Biochemist: The target is a post-transcriptional regulator from Enterococcus: MKWWEKWYFGKSLRQKLSEFHGAGYEHVTIAELWEYCQWLWSKKKVQKKSEQRQLLQQVTPYDFFDYQQIQIRTHQESLQEMEDFSDLF

The starting antibody Fv, numbered sequentially along each chain, is: VH: QITLKESGPTLVKPTQTLTLTCTVSGFSLTDYGVNWIRQPPGKALEWLGVILSNGDTEYNAAFMSRLTITKDNSKNQVVLTMNNMDPVDTATYYCAREFLLTFDETFDYWGQGTLVTVSS VL: DIQMTQSPSSLSASVGDRVTITCKASQDILYFVAWYQQKPGKAPKLLIYDAKTRFTGVPDRFSGSGYGTDFTFTISSLQPEDIATYFCQQAWDYPLTFGQGTKLEIK

Predicted complex (target, then binder):
């Protein structure tokens, strides 16, 4: 993770995570939310940091969990070639 | 081997300006922020401020009127300057590297610290 | 500013004992708390971040838990080399703030 990502997005990510947890989704981590944000910005081809932060502020639990269902399916389809995920954190 | 080491005067008179240098090794100041933290004898640690990789700074409001943090990336040095020292500023001063593997605001590597005594 | 209230301030225990230290935050900080070990005359070392995640190389006997405002740090089986002062830190927002510390001694 690059220093400017932490500095520019860190507070907004923590505030969004607090919103998710307040809605009952306490198992969600900042790493998972960050992964979703990067995917979202890439999919929408948003490169400006200010626009990226605005999209982050509009993130909802519904869209996040829809993304996670897609990721689970993708991982299940590639399990035979799966790398060891225990080393990621 | 990541290291940070604080250096500078150990005795400062009241009203004088303190200048401490943190010399880093094993990482680049263009990739990591460096924080200054102090610990008065027998008291809790106090966060003073940070200089980020791009040179931007953030200061604790309690100290910002007399605190300046600067750096020289090519010399691997971060400099703390604190004006108008007072006996209550007697503390061990640490520099510490920003932990970048998470979005929390923690410190993975610290210097050994340097005791600064402020007295007449 | 977020205040971190740590207890106890000092603790004496025997080798092999389970040791528990607590921190209370003055506001909800989710899981954004870290724990440090500081041996006499030495710099602090990061042990736990994100309330429960061990930093690289930290032995399994050190653990953390908690959420919101109430956080716990545990040493499951105290070792002689664990003589130190232990601190919590809120990692939620600036200014970053620390607990007062718990001085741990071996009987």
């Amino acid at each position: 993770m690059k220093w400017w990502e932490k500095w520019y997005f860190g507070k907004s990510l923590r505030q969004k995570l607090s919103e998710f947890h307040g809605a009952g989704y306490e198992h969600v981590t900042i790493a998972e939310l960050w992964e979703y944000c990067q995917w979202l910005w890439s999919k929408k081809k948003v490169q400006k940091k200010s626009e990226q932060r605005q999209l982050l502020q509009q993130v909802t639990p519904y869209d996040f969990f829809d993304y996670q269902q897609i990721q689970i399916r993708t991982h299940q389809e590639s399990l035979q070639e799966m790398e060891d995920f225990s080393d990621l954190f | 081997q990541i290291t940070l080491k604080e250096s500078g005067p150990t005795l400062v008179k009241p009203t004088q300006t303190l200048t401490l240098t943190c010399t880093v090794s094993g990482f680049s100041l263009t990739d990591y922020g460096v924080n200054w933290i102090r610990q008065p004898p027998g008291k809790a640690l106090e966060w003073l401020g940070v200089i980020l990789s791009n040179g931007d700074t953030e200061y604790n409001a309690a100290f910002m009127s007399r605190l300046t943090i600067t750096k020289d990336n090519s010399k691997n040095q971060v400099v703390l300057t604190m004006n108008n020292m007072d006996p209550v500023d007697t503390a061990t001063y640490y520099c510490a590297r920003e932990f970048l593997l998470t979005f929390d605001e923690t410190f993975d590597y610290w210097g050994q610290g340097t005791l600064v005594t402020v007295s007449s | 500013d977020i205040q971190m209230t740590q207890s106890p301030s000092s603790l004496s225990a025997s080798v092999g004992d389970r040791v528990t230290i607590t921190c209370k935050a003055s506001q909800d900080i989710l899981y954004f708390v870290a724990w440090y070990q500081q041996k006499p005359g030495k710099a602090p070392k990061l042990l736990i971040y994100d309330a429960k995640t061990r930093f690289t190389g930290v032995p399994d006997r050190f653990s953390g838990s908690g959420y919101g405002t109430d956080f716990t740090f545990t040493i499951s089986s105290l070792q002689p080399e664990d003589i130190a002062t232990y601190f919590c830190q809120q990692a939620w927002d600036y200014p970053l703030t620390f607990g007062q510390g718990t001085k741990l001694e071996i009987k």

All structures and effects here come from computation, not from experiment. In the first trial, what does light W92Y do?

Structural biologist: It is predicted to diminish binding. In CDR-L3, the tryptophan lies against target R14 and hydrogen-bonds to it through the backbone. Tyrosine probably offers the arginine less aromatic surface, though the variant cannot be placed reliably enough to check.

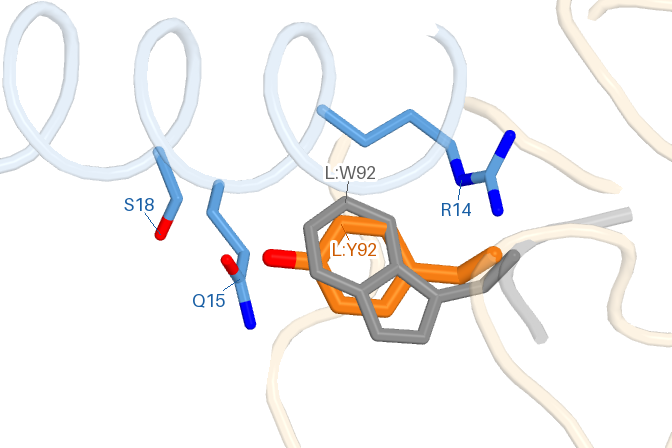
Light W92Y beside target R14, Q15 and S18, with the old side chain gray, the new one orange and target residues blue. In every panel, a dashed line is a polar contact in that particular model; the text follows the consensus of the predictions, so the two can differ.

Biochemist: What about heavy N54A?

Structural biologist: The variant is inferior by the score. This CDR-H2 asparagine rests on target W3, and alanine may be too short to reach the ring. Its actual contacts are uncertain.

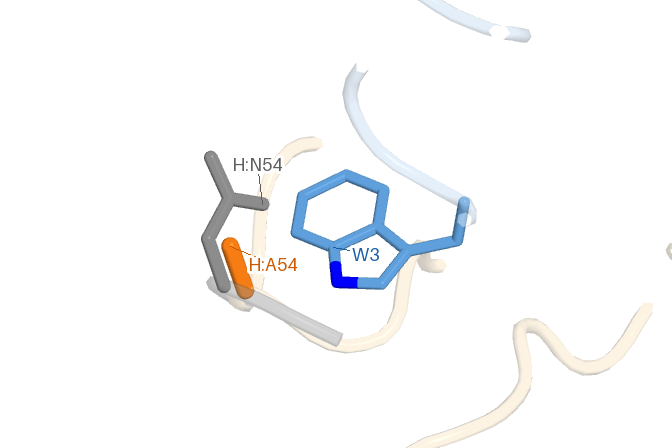
Heavy N54A beside target W3.

Biochemist: And light D93T?

Structural biologist: The modelled interaction gets weaker. The CDR-L3 aspartate forms a salt bridge with target K11, which neutral threonine cannot do. Losing that charge pair is the likely cause, although the new geometry is unresolved.

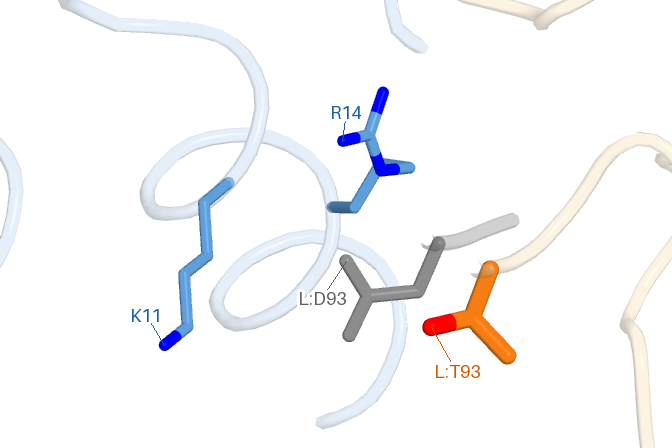
Light D93T with target K11 and R14.

Biochemist: How does light L30I/Y31R fare?

Structural biologist: It is less likely to bind, by the model. Both original CDR-L1 residues touch target L17 and H21. The leucine also reaches target S18, and the tyrosine hydrogen-bonds to the backbone of target I30. Different branching and a new charge might disturb this patch, but with paired edits and no trustworthy structure, I cannot blame either.

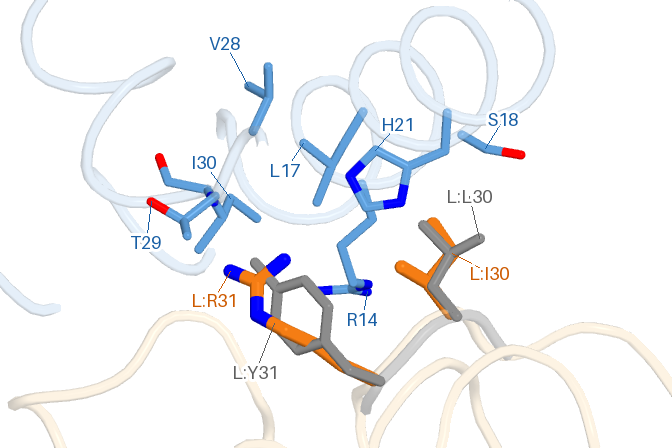
Light L30I/Y31R, overlaid on the parent sequence's pose, with target R14, L17, S18, H21 and I30.

Biochemist: What happens with heavy E98Y?

Structural biologist: Predicted binding diminishes. The glutamate, in CDR-H3, lies alongside target K6 and forms a salt bridge with it. Tyrosine removes the charge and adds bulk, either of which could hurt, but the model does not settle on an arrangement.

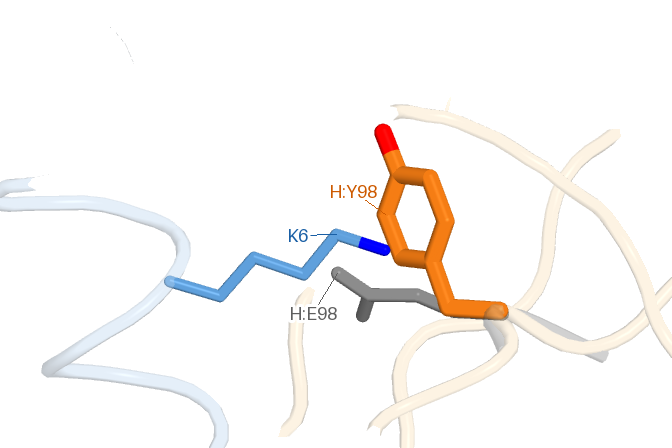
Heavy E98Y beside target K6.

Biochemist: And heavy D56M?

Structural biologist: It is inferior to the parent sequence by the score. This CDR-H2 aspartate only grazes target W7, and the methionine's placement is unreliable, so the contacts don't explain the result.

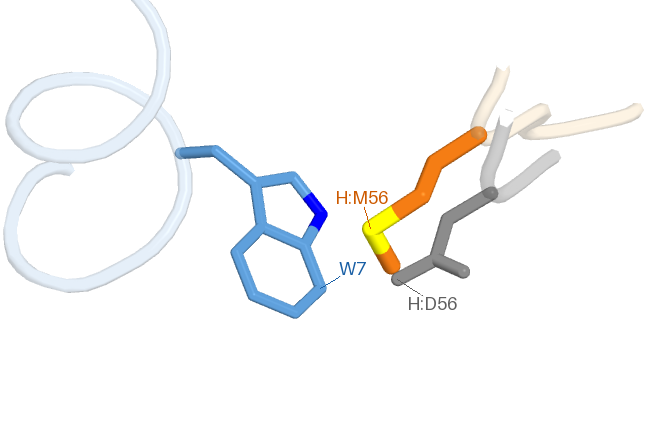
Heavy D56M near target W7.

Biochemist: What does heavy S53G do?

Structural biologist: It is predicted to boost binding greatly, and it joins the parent sequence. The CDR-H2 serine sits against target W3, whereas glycine hardly meets it. However, heavy L52 now contacts that tryptophan, heavy T30 makes a backbone hydrogen bond to it, and the backbones of heavy L100 and target M1 hydrogen-bond to each other. My inference is that removing the side chain gives the room or flexibility for neighbouring residues to fit more closely.

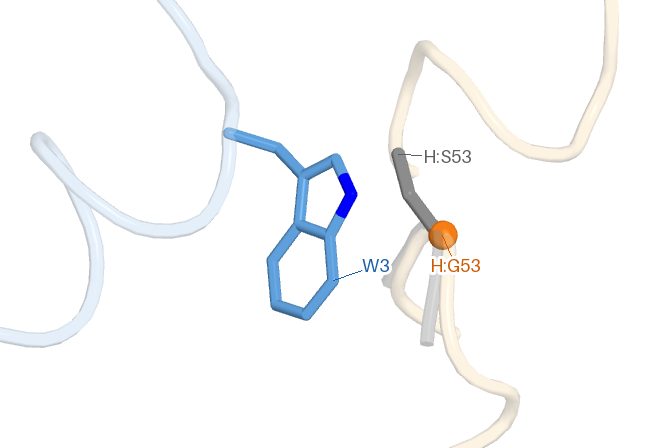
Heavy S53G beside target W3.

Biochemist: What about heavy L52F, next door?

Structural biologist: The score is essentially unchanged, so leucine stays. Either side chain contacts target W3 and W7, but with phenylalanine, heavy E58 and light Y94 lose touch with target W7. Whatever the larger ring adds may be offset by those losses.

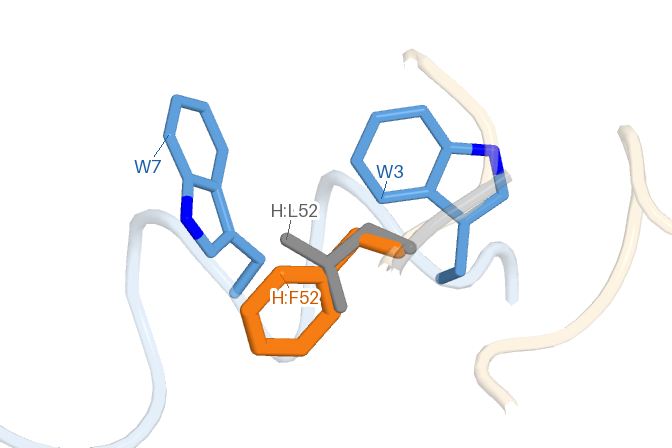
Heavy L52F with target W3 and W7.

Biochemist: How does light F32N compare?

Structural biologist: The modelled interaction gets much weaker. The CDR-L1 phenylalanine spans target R14, L17 and I30, while asparagine reaches only the arginine. Light A91 gains a backbone hydrogen bond to target R14, but heavy E105 loses its salt bridge there. Heavy T102 also loses its bond to target K6, and light L30 leaves target L17. A small polar residue seems a poor cover for this largely hydrophobic patch.

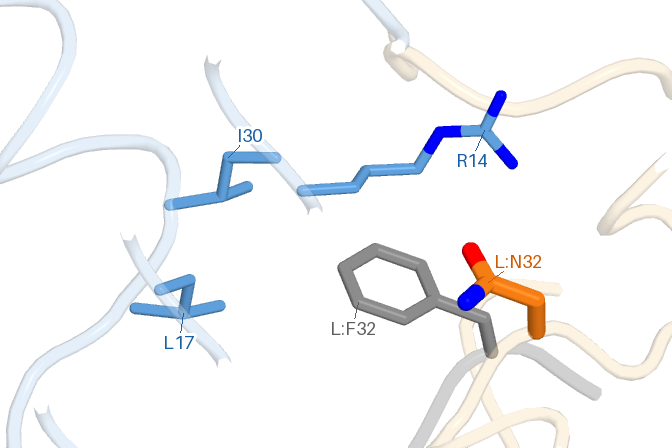
Light F32N with target R14, L17 and I30.

Biochemist: And heavy F103W?

Structural biologist: It is superior by the score and is carried forward. This CDR-H3 phenylalanine nestles among target M1, K6, G10, L13, I30 and W34, with a backbone hydrogen bond to target R14. Tryptophan keeps all of that and reaches target E5, while heavy E105 gains contact with target R14. Filling this mostly nonpolar pocket more fully appears to outweigh light Y31 losing its contact with target H21 and its bond to target I30.

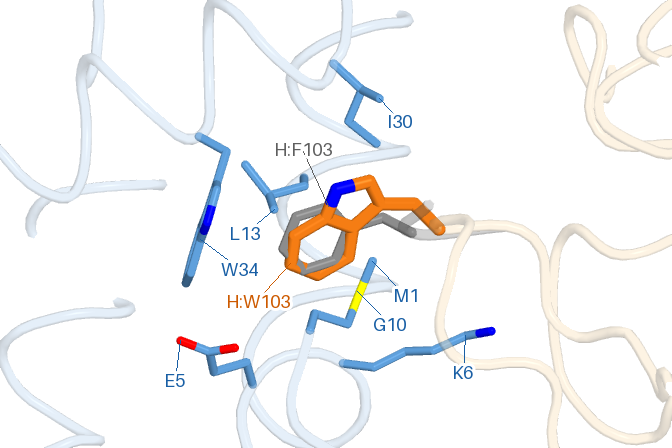
Heavy F103W among target M1, E5, K6, G10, L13, I30 and W34.

Biochemist: What comes of heavy D104A/light L30M?

Structural biologist: The variant is more likely to bind, by the model, and both edits enter the parent sequence. In CDR-H3, alanine keeps the aspartate's backbone hydrogen bond to target K6. Methionine keeps the leucine's contacts with target L17 and S18 and extends to target H21, although light F32 loses target L17. The longer reach could help, as could shedding a charge that forms no salt bridge, but this trial cannot separate them.

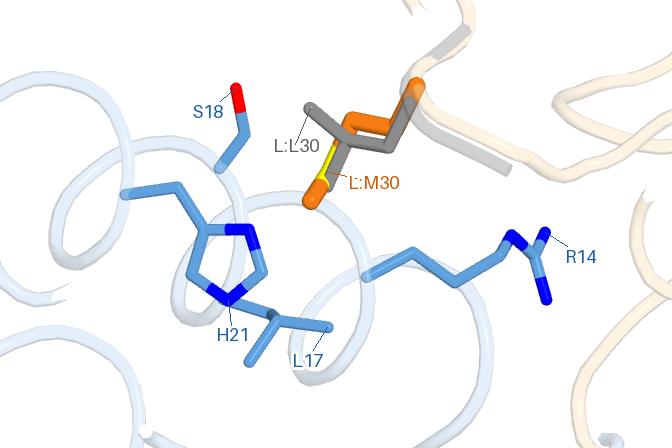
Light L30M with target R14, L17, S18 and H21.

Biochemist: And heavy W103F/light W92N?

Structural biologist: Together they are predicted to diminish binding sharply. Phenylalanine gives up target E5, K6 and G10. Asparagine keeps the backbone bond to target R14 and adds another hydrogen bond, but loses the tryptophan's packing against target R14 and Q15. Heavy L100 also lets go of target M1 and K2. New salt bridges from heavy E98 and E105 to target K6 apparently cannot make up for so much lost contact.

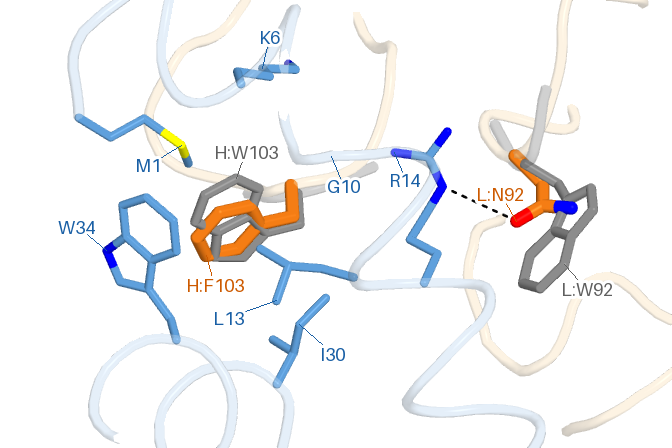
Heavy W103F/light W92N with target M1, K6, G10, L13, R14, I30 and W34.

Biochemist: What does heavy L100E do?

Structural biologist: It is far inferior by the score. The CDR-H3 leucine lies against target K2 and W3, and its backbone bonds to that of target M1. Glutamate retains only the tryptophan contact. Heavy E98 gains a salt bridge to target K6, yet a carboxylate probably makes a poor substitute for leucine against an aromatic ring.

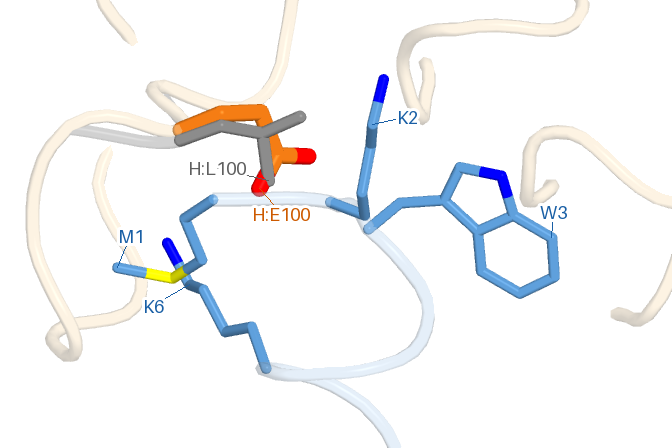
Heavy L100E with target M1, K2, W3 and K6.

Biochemist: How about light Y94F?

Structural biologist: Predicted binding stays about level, and the parent sequence keeps tyrosine. Both rings meet target W7 from CDR-L3, suggesting that the hydroxyl matters little. An added contact between heavy L100 and target K6 brings no clear advantage.

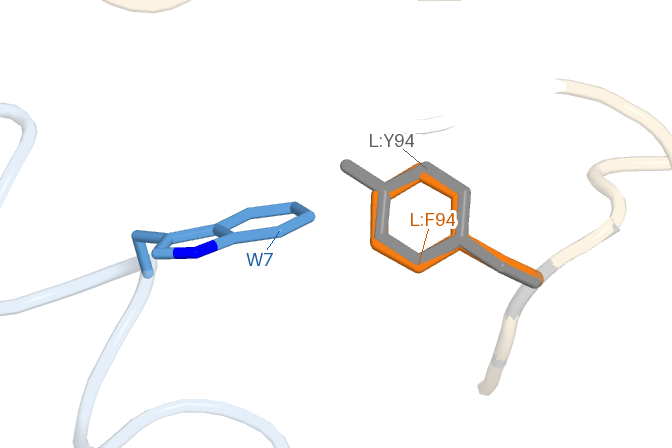
Light Y94F beside target W7.

Biochemist: What happens with heavy W103I?

Structural biologist: By the model, it is much less likely to bind. Isoleucine touches target M1, G10, R14 and I30, but loses target E5, K6, L13 and W34. The change spreads, with heavy T30, L52 and N54 all releasing target W3, despite new contacts to target K6 and W7. A short, branched side chain seems to underfill the pocket and let the interface shift.

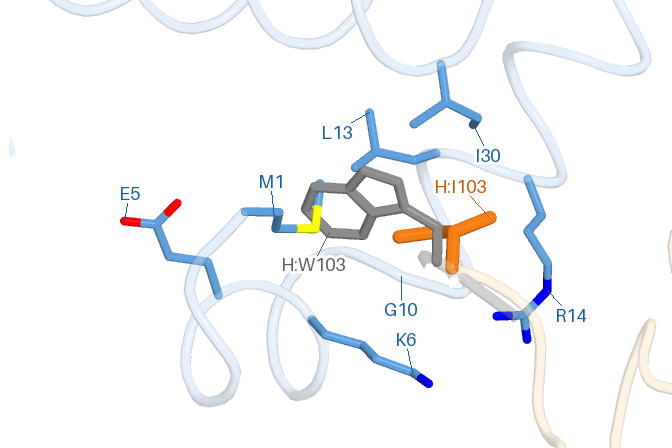
Heavy W103I among target M1, E5, K6, G10, L13, R14 and I30.

Biochemist: And heavy W103F alone?

Structural biologist: The modelled interaction weakens, so tryptophan stays. Phenylalanine holds most of the pocket but misses target E5 and G10, and heavy E105 no longer lies against target R14. The setback is smaller than with heavy W103F/light W92N on the same parent sequence, implying that the light-chain edit adds a cost of its own there.

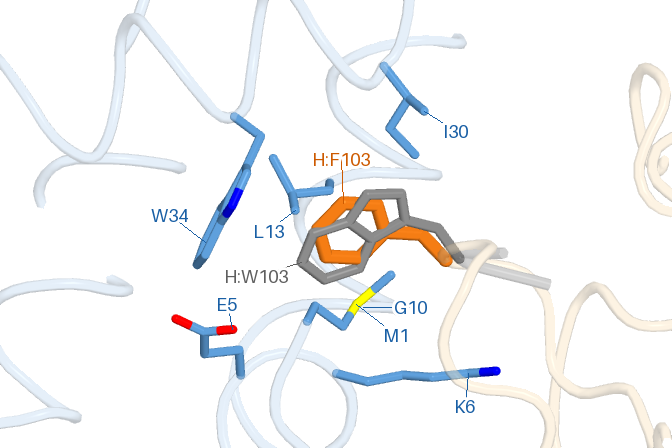
Heavy W103F among target M1, E5, K6, G10, L13, I30 and W34.

Biochemist: What does heavy A104W do?

Structural biologist: It is predicted to diminish binding greatly. The backbone bond to target K6 survives, the ring adds contacts with target W7 and R14, and heavy E98 and E105 gain salt bridges to target K6. However, heavy L100 loses target M1 and K2, and heavy E105 loses its packing with target R14. The extra bulk probably pushes CDR-H3 out of its preferred fit.

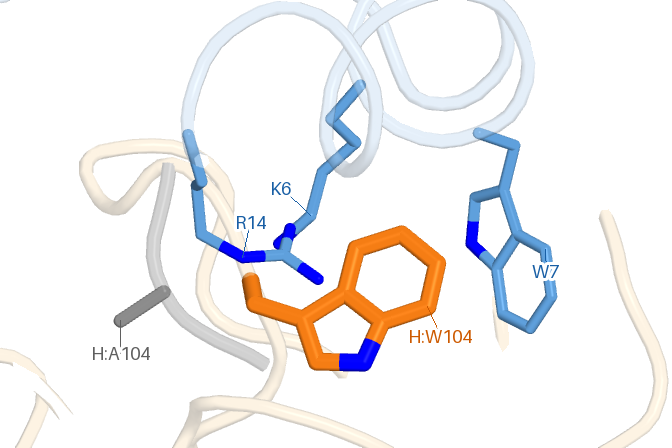
Heavy A104W with target K6, W7 and R14.

Biochemist: And light Y94M?

Structural biologist: It is comparable by the score and is not adopted. Methionine contacts target W7 as tyrosine does, though heavy E105 packs less against target R14. Together with the phenylalanine result, this suggests that several sizeable nonpolar surfaces serve here.

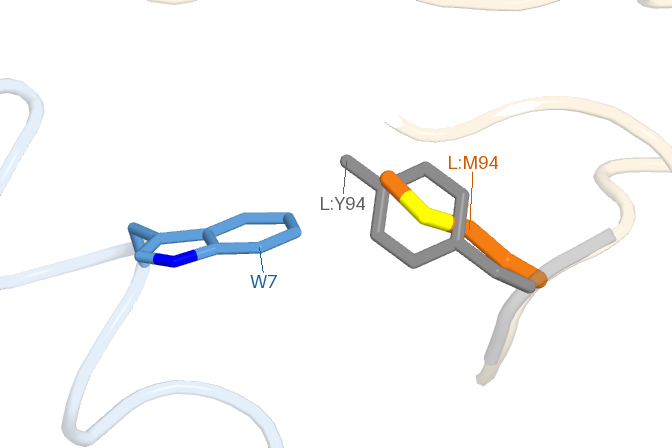
Light Y94M beside target W7.

Biochemist: Which design is best overall?

Structural biologist: The one carrying heavy S53G/F103W/D104A and light L30M. It is far superior to the start by the score, and its interface is predicted with confidence. Its sequence is: VH: QITLKESGPTLVKPTQTLTLTCTVSGFSLTDYGVNWIRQPPGKALEWLGVILGNGDTEYNAAFMSRLTITKDNSKNQVVLTMNNMDPVDTATYYCAREFLLTWAETFDYWGQGTLVTVSS VL: DIQMTQSPSSLSASVGDRVTITCKASQDIMYFVAWYQQKPGKAPKLLIYDAKTRFTGVPDRFSGSGYGTDFTFTISSLQPEDIATYFCQQAWDYPLTFGQGTKLEIK

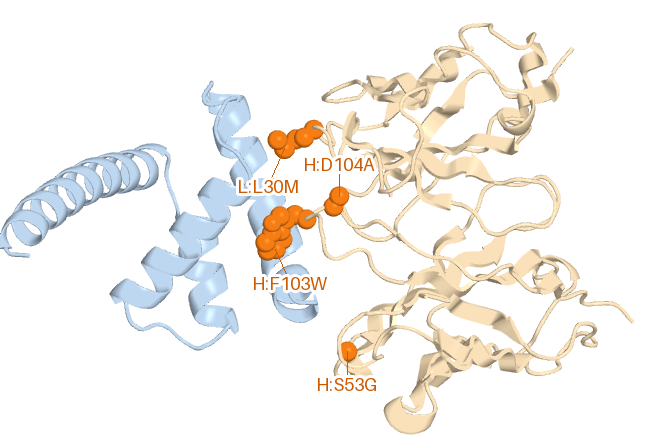
The whole final complex, with the target pale blue, the binder pale orange and side chains that differ from the start as orange spheres.

Biochemist: So what does this target want from a binder?

Structural biologist: The predictions favor a large aromatic at heavy 103, in the pocket lined by target M1, G10, L13, I30 and W34. Tryptophan leads, phenylalanine follows and isoleucine trails far behind. Around target W3, they favor glycine at heavy 53, asparagine over alanine at heavy 54, and nonpolar leucine at heavy 100. CDR-H3 holds target K6 through backbone hydrogen bonds, so a small residue suffices at heavy 104.

On the light chain, they favor aromatics at 32 and 92 around target R14, and an acid at 93 opposite target K11. Methionine suits light 30, though its benefit is seen only alongside heavy D104A. Light 94 and heavy 52 tolerate the hydrophobic alternatives tried.

The predictions argue against charge at heavy 100, bulk at heavy 104 and small polar replacements for the aromatics, and they support keeping the acids at heavy 56 and 98. Extra salt bridges to target K6 appear in several much inferior variants, so close packing looks like the thing to protect first.